Substitutions in a minibinder against a Streptomonospora ATP-binding protein

The binder covers a surface made of a strand near the start of the target's chain, the loop leading into it and one face of a neighbouring helix. The target is an ATP-binding protein from Streptomonospora, possibly just one domain of it, and the minibinder has 88 residues. All structures and binding effects here are predicted by computation, and none is measured in a laboratory.

Target sequence: MTTPPVLVTSRVFYAHPASVADARHWMVASLNTAGIAVPEERRAAAVLLCSEATTNAVLHTTDTTWFRVFLHAYPGRIAVQVEDTGGPTRPTLMTAAPTDEHGRGLGLIDHLADEWGPRPTGPGIYYVITWSTQEVYA

Starting binder: DEYKRRVEAKDEDGKRYIVELEIYENDDGNPRIKIEVYLKDPDDPGIYYHVDSVIINRESFDKNEIRRIVRNVLKQYGLEDILDELLQ

Backbone model:
Amino acid sequence: MTTPPVLVTSRVFYAHPASVADARHWMVASLNTAGIAVPEERRAAAVLLCSEATTNAVLHTTDTTWFRVFLHAYPGRIAVQVEDTGGPTRPTLMTAAPTDEHGRGLGLIDHLADEWGPRPTGPGIYYVITWSTQEVYA
Amino acid sequence: DEYKRRVEAKDEDGKRYIVELEIYENDDGNPRIKIEVYLKDPDDPGIYYHVDSVIINRESFDKNEIRRIVRNVLKQYGLEDILDELLQ
Repeated sequence: MTTPPVLVTSRVFYAHPASVADARHWMVASLNTAGIAVPEERRAAAVLLCSEATTNAVLHTTDTTWFRVFLHAYPGRIAVQVEDTGGPTRPTLMTAAPTDEHGRGLGLIDHLADEWGPRPTGPGIYYVITWSTQEVYA
Repeated sequence: DEYKRRVEAKDEDGKRYIVELEIYENDDGNPRIKIEVYLKDPDDPGIYYHVDSVIINRESFDKNEIRRIVRNVLKQYGLEDILDELLQ
């Protein structure tokens, strides 16, 4: 049984260090626009991990200069995917060895995410942040 | 039961966009707002890039909430001036 999401959004960013902050601001703005109550510590974690995941995408882009962020929000759950495409039309396969330069930036995601890994549908990574909905109105 | 609107817009830098707004009920009867933003290729009039997609699902929307949602998406592209045209 699948619970439908409250928000489904995605946005393409130029793969440049400045776009990491843009992705954070876009994520916060999107959650606020959808009116999703997220406990502050869970929101801060989701935003911090957005910075880590999009920084990783910037480091992996070699041909074209785009990455895409998908944000799916549910009651009690945020799922984020960062597509490492090299451009809007071509996904780039992401395979990371734990010891290479690209893998080293993922330690924070491993620490703070409730779930993370490679995207099942293409190149890039995903992470999940969860919380209890019993505390949504406090 | 469906509201659909498509508006061409230009930002202050001259970039051309197509914004599509759809408000409809999904299969379980709950309303959805869907906003798609396309950037037109400056050199080829038949080519568009899909740069933003937003779908919001609720048990209900009032008109002020719909307007706020659409305004917030348009603001990210500097296109707030087409808000009234989208929501006619």

The binder's fourth strand pairs with the target through backbone hydrogen bonds to V6, V8, S10 and V12, while its first helix lies against the target's helix. Every substitution is in the binder, and each mutant is compared with the parent sequence, meaning the best design so far.

1. Problem: What does Q76→F, in the binder's first helix, do to the interaction? Solution: The modelled interaction gets weaker. Q76 hydrogen-bonds to target R11, whereas the mutant has no reliable placement on the target. Phenylalanine lacks an oxygen to accept that bond, which may explain the decline.

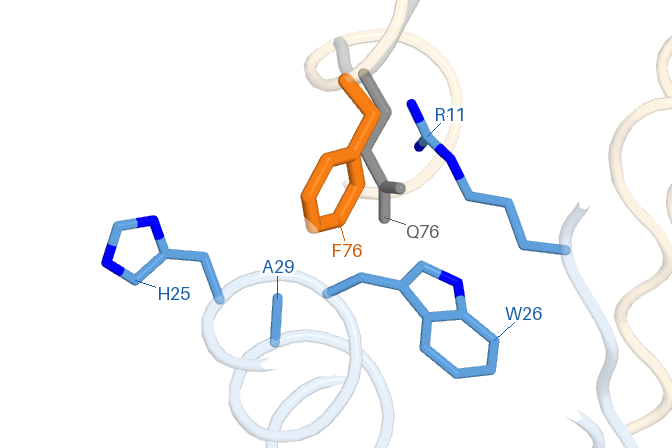
Q76→F near target R11, W26 and A29, with the old side chain gray, the new one orange and target residues blue. Only one of the repeated predictions is pictured each time, with dashes for its possible hydrogen bonds; the discussion ignores those that don't recur across predictions.

2. Problem: How does V54→Q, in the fourth strand, fare? Solution: It is predicted to be very harmful. V54 only grazes target L7, V8 and T9, yet with glutamine the complex cannot be modelled with confidence. Such light contacts explain little. Valine's branched, nonpolar side chain favors strands, so it may help hold the pairing edge in shape.

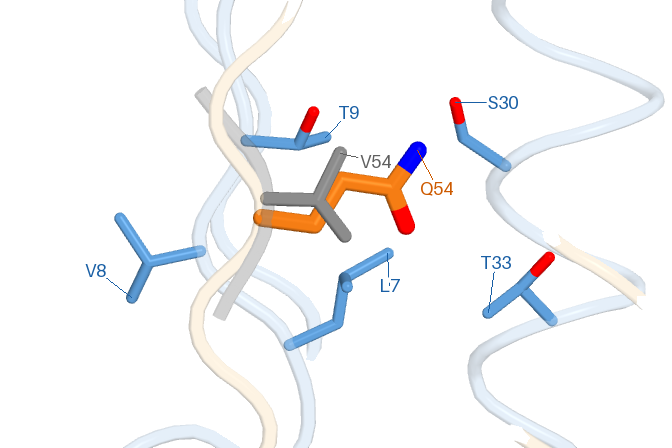
V54→Q with target L7, V8, T9, S30 and T33.

3. Problem: What follows from Q76→R in the first helix? Solution: This mutant is a far poorer predicted binder. The parent's hydrogen bond to target R11 gives way to an uncertain binding arrangement. Replacing a neutral acceptor with a positive charge beside another arginine probably adds repulsion to the loss of a partner.

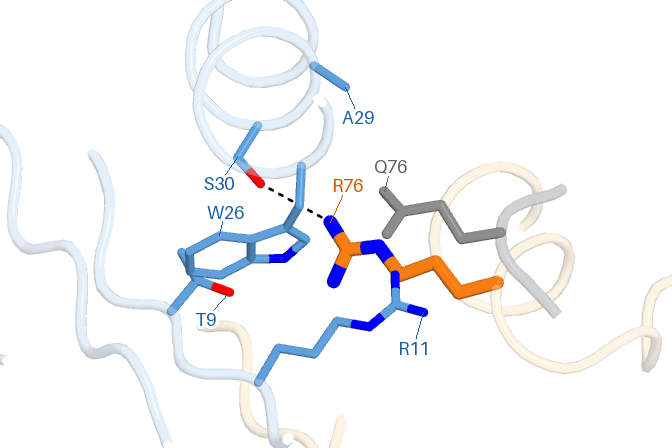
Q76→R with target R11, W26, A29 and S30.

4. Problem: How does Q76→Y compare with the parent sequence? Solution: It is predicted to diminish binding, and no dependable complex emerges. Tyrosine can form hydrogen bonds, but its hydroxyl sits at the end of a rigid ring. Together, the substitutions here suggest that target R11 is best met by the size and placement of glutamine's amide.

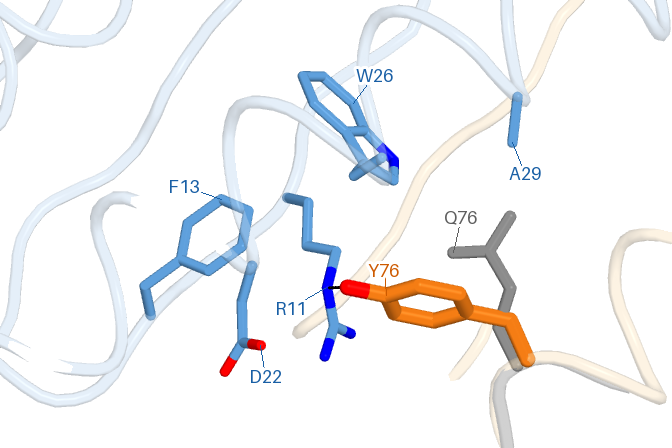
Q76→Y with target R11, F13, W26 and A29.

5. Problem: What is the effect of I69→L, earlier in the same helix? Solution: The substitution is predicted to be harmful. I69 rests against target T33, while the leucine mutant's position on the target is unclear. The two side chains are equal in size and both nonpolar, so the branching point may matter, either against T33 or within the binder.

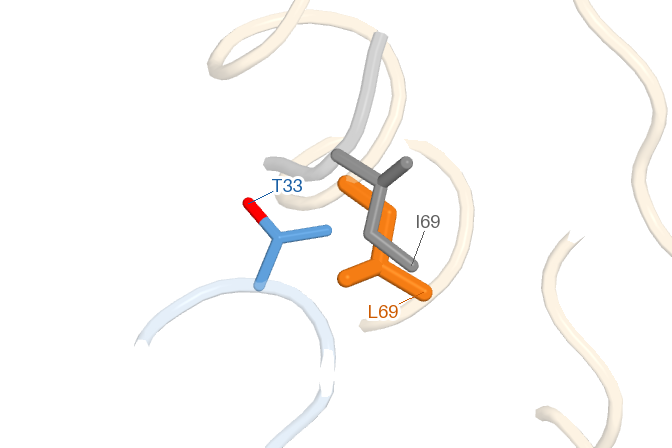
I69→L beside target T33.

6. Problem: And what of I69→M? Solution: Predicted binding weakens, with no trustworthy model to show what replaces isoleucine's contact with target T33. Methionine is flexible and unbranched. Like leucine, it lacks a branch next to the backbone, which suggests that this spot needs a particular shape as well as a nonpolar surface.

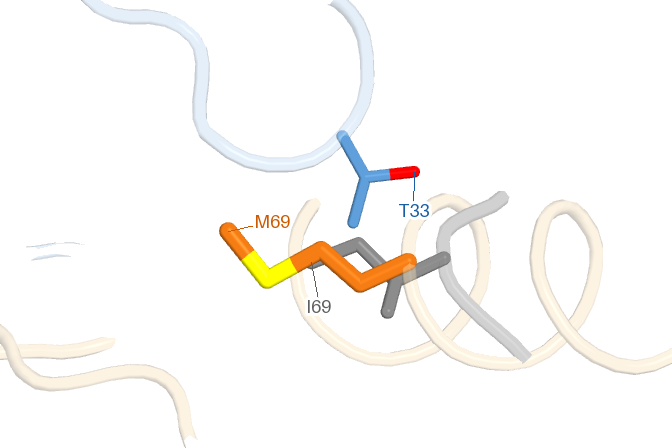
I69→M beside target T33.

7. Problem: Where does I56→K, in the fourth strand, leave the design? Solution: The modelled interaction gets much weaker. I56 nestles against L7 on the target's strand and A34 on its helix, and the mutant finds no convincing fit. Lysine would bring a charge between these nonpolar residues, where it would probably lose water without gaining a partner.

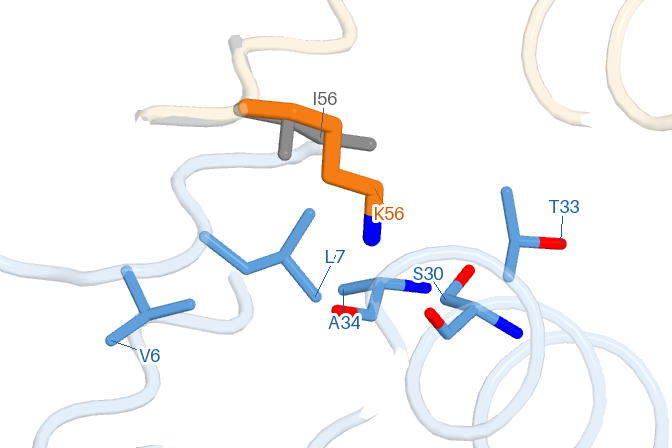
I56→K, with the mutant laid onto the parent's pose, near target L7, T33 and A34.

8. Problem: What happens with S53→Q, midway along that strand? Solution: The mutant is a poorer predicted binder. S53 makes hydrogen bonds to target T9 and S10 through its backbone, and the mutant's placement is too uncertain to assign contacts. Glutamine has the same backbone atoms, so those bonds do not explain the result. Its longer side chain may disturb the pairing indirectly.

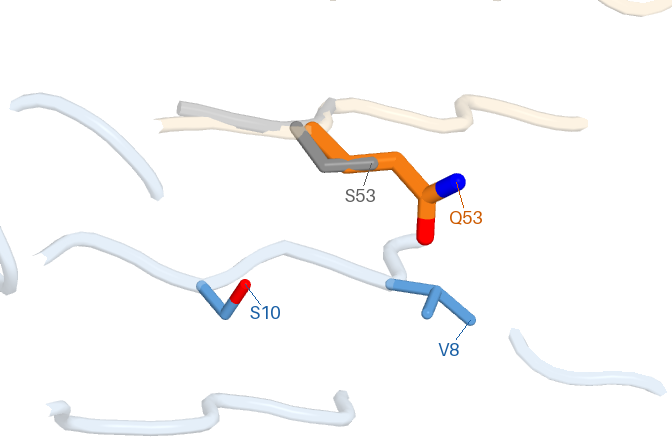
S53→Q with target V8 and S10.

9. Problem: How does the charge reversal D52→K, in the fourth strand, turn out? Solution: It is predicted to diminish binding sharply. D52 sits at the fringe of target T9, S10 and R11, and the lysine mutant yields no credible complex. A positive charge so near R11 is a likely cause, as it may be for arginine at binder position 76.

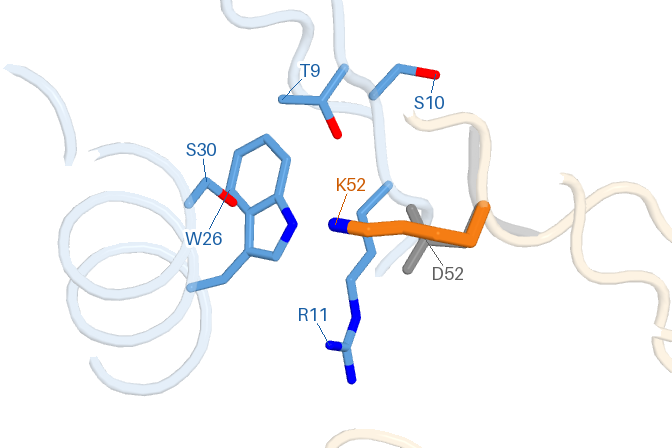
D52→K, with the mutant laid onto the parent's pose, near target T9, S10 and R11.

10. Problem: What does N57→T, at the end of the fourth strand, do? Solution: It is predicted to boost binding. Threonine keeps the backbone pairing with target V6 but gives up asparagine's hydrogen bond to the backbone of P5. In the following binder loop, R58 now lies against target P5 and E59 against T3. Threonine favors strands and may steady this end, letting the loop settle. T57 joins the parent sequence.

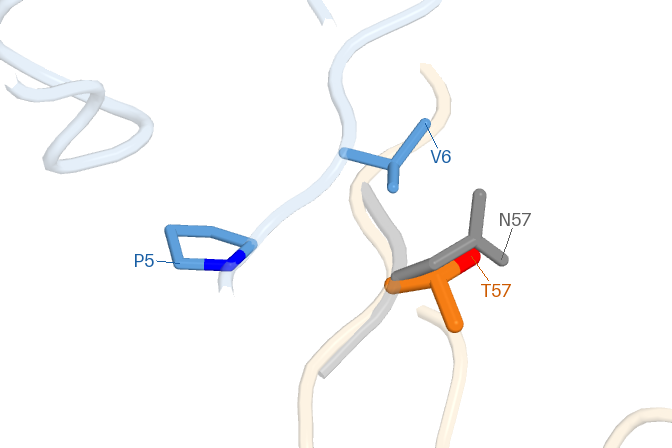
N57→T with target P5 and V6.

11. Problem: How does R58→K, in that loop, affect the design? Solution: The modelled interaction gets stronger, and K58 is carried forward. Both side chains are positively charged and both lean on target P5, while elsewhere binder Y77 loses its contact with target R11. The slimmer lysine may fit beside the proline more easily, but the contacts do not account for the gain.

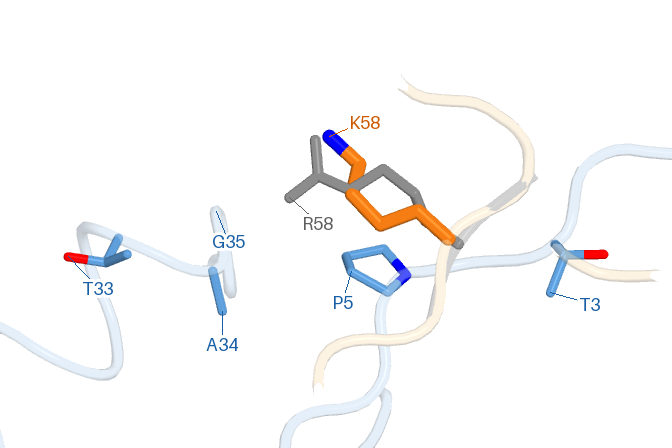
R58→K with target T3, P5, A34 and G35.

12. Problem: What comes of I56→Y in the fourth strand? Solution: This is predicted to be highly harmful. Isoleucine's snug contact with target L7 and A34 is replaced by an unresolved binding mode. Tyrosine is probably too bulky for the space. With the lysine result, this points to a site for a compact, nonpolar side chain.

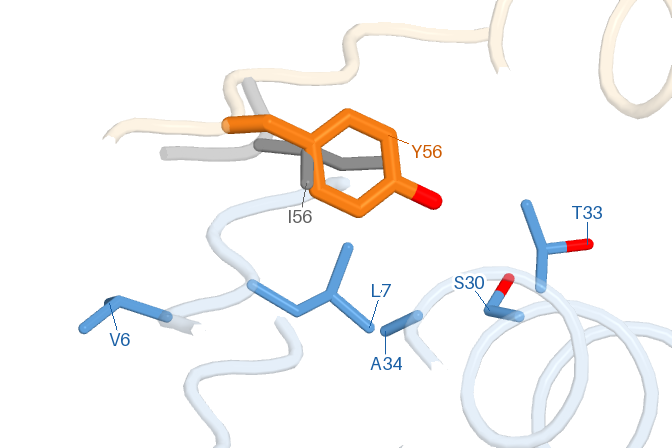
I56→Y with target L7, S30, T33 and A34.

13. Problem: How does N72→F, in the first helix, compare? Solution: The mutant is a better predicted binder. N72 touches and hydrogen-bonds to target T33, whereas F72 spreads across A29, S30 and T33. Binder Q76 also gains packing against target R11, although the binder's R68 loses a hydrogen bond to the backbone of T33. Broader coverage of the helix seems to outweigh the lost polar bonds. F72 enters the parent sequence.

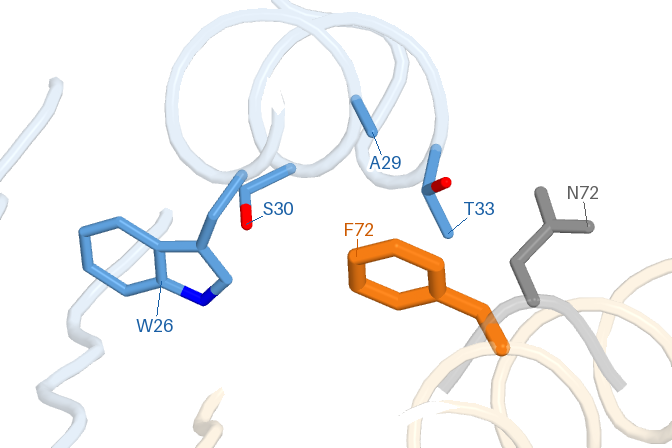
N72→F with target W26, A29, S30 and T33.

14. Problem: What is the result of D52→M in the fourth strand? Solution: It is predicted to be helpful, and M52 is kept. In the current parent D52 lies against target R11, and methionine does too. Its long, neutral side chain may cover the arginine's hydrocarbon stem better. The negative charge thus appears dispensable, and lysine's earlier result more likely reflects the positive charge it adds.

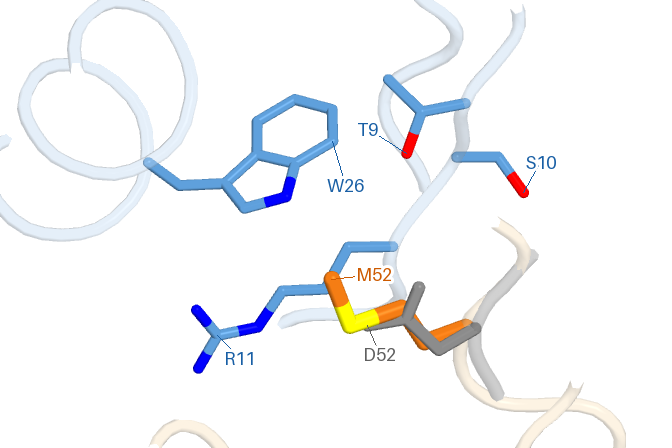
D52→M with target T9, S10, R11 and W26.

15. Problem: What does E25→R, in the binder's second strand, change? Solution: It is predicted to be harmless, scarcely differing from the parent sequence. Neither side chain makes a lasting contact with the target, which probably explains why reversing this charge matters so little. The parent keeps E25.

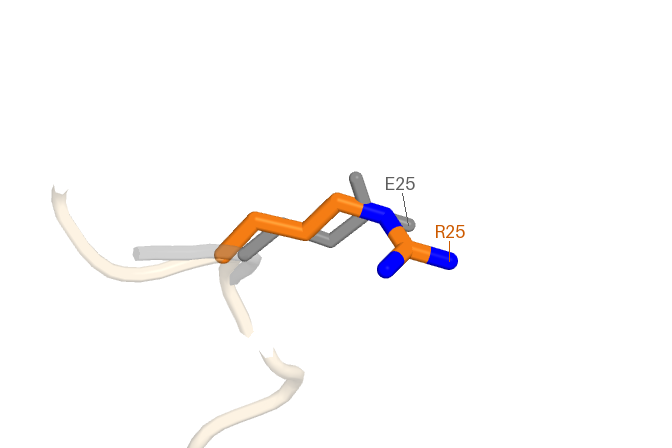
E25→R, with no target residue close enough to be drawn.

16. Problem: How does E59→P, in the loop after the fourth strand, fare? Solution: The modelled interaction stays about the same. E59 touches target T2 in the current parent, and proline touches T3 instead. The tip of the target's chain is probably mobile enough to accept either contact. The parent retains E59.

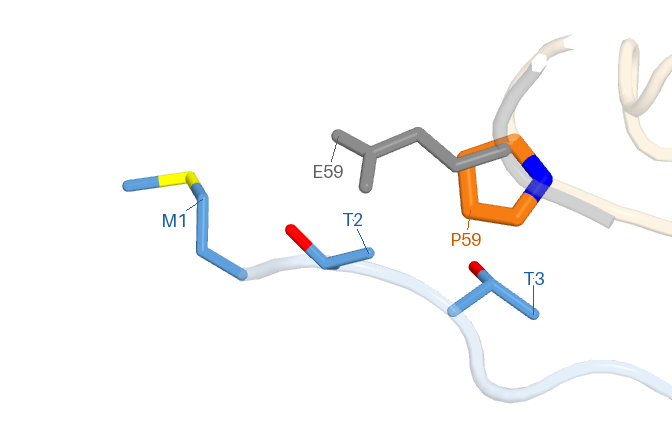
E59→P with target M1, T2 and T3.

The best design carries D52→M/N57→T/R58→K/N72→F. It is a far better predicted binder than the starting design, and its interface is modelled with confidence.

Final binder: DEYKRRVEAKDEDGKRYIVELEIYENDDGNPRIKIEVYLKDPDDPGIYYHVMSVIITKESFDKNEIRRIVRFVLKQYGLEDILDELLQ

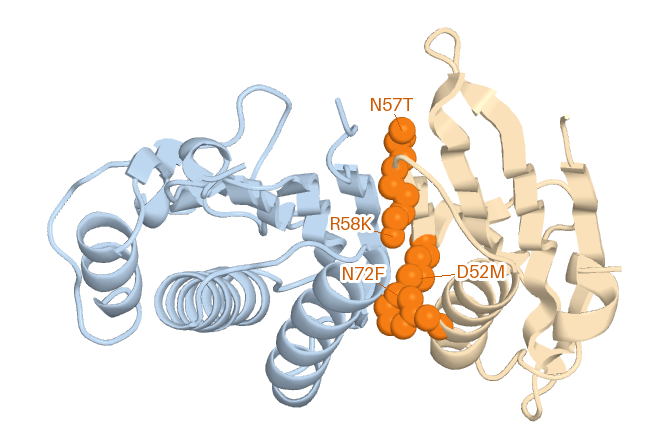
The final complex, with the target pale blue, the binder pale orange and the side chains changed by D52→M/N57→T/R58→K/N72→F as orange spheres.

The predictions favor a binder that continues the target's sheet, with binder V51, S53, I55 and T57 pairing with target V12, S10, V8 and V6, and the backbone of binder H50 bonding to target R68. Along this binder strand they favor small serine at 53, branched valine and threonine at 54 and 57, and compact isoleucine at 56 against target L7 and A34. Lysine at 58 suits target P5. Against the target's helix, they favor isoleucine at binder position 69 and a phenylalanine ring at 72. Target R11 is best served by neutral partners, methionine at 52 for packing and glutamine at 76 for a hydrogen bond.

The predictions argue against positive charge at binder positions 52 and 76, aromatic rings at 76, charge or bulk at 56, glutamine at 53 or 54, and leucine or methionine at 69. Positions 25 and 59 appear tolerant, at least of the substitutions tried.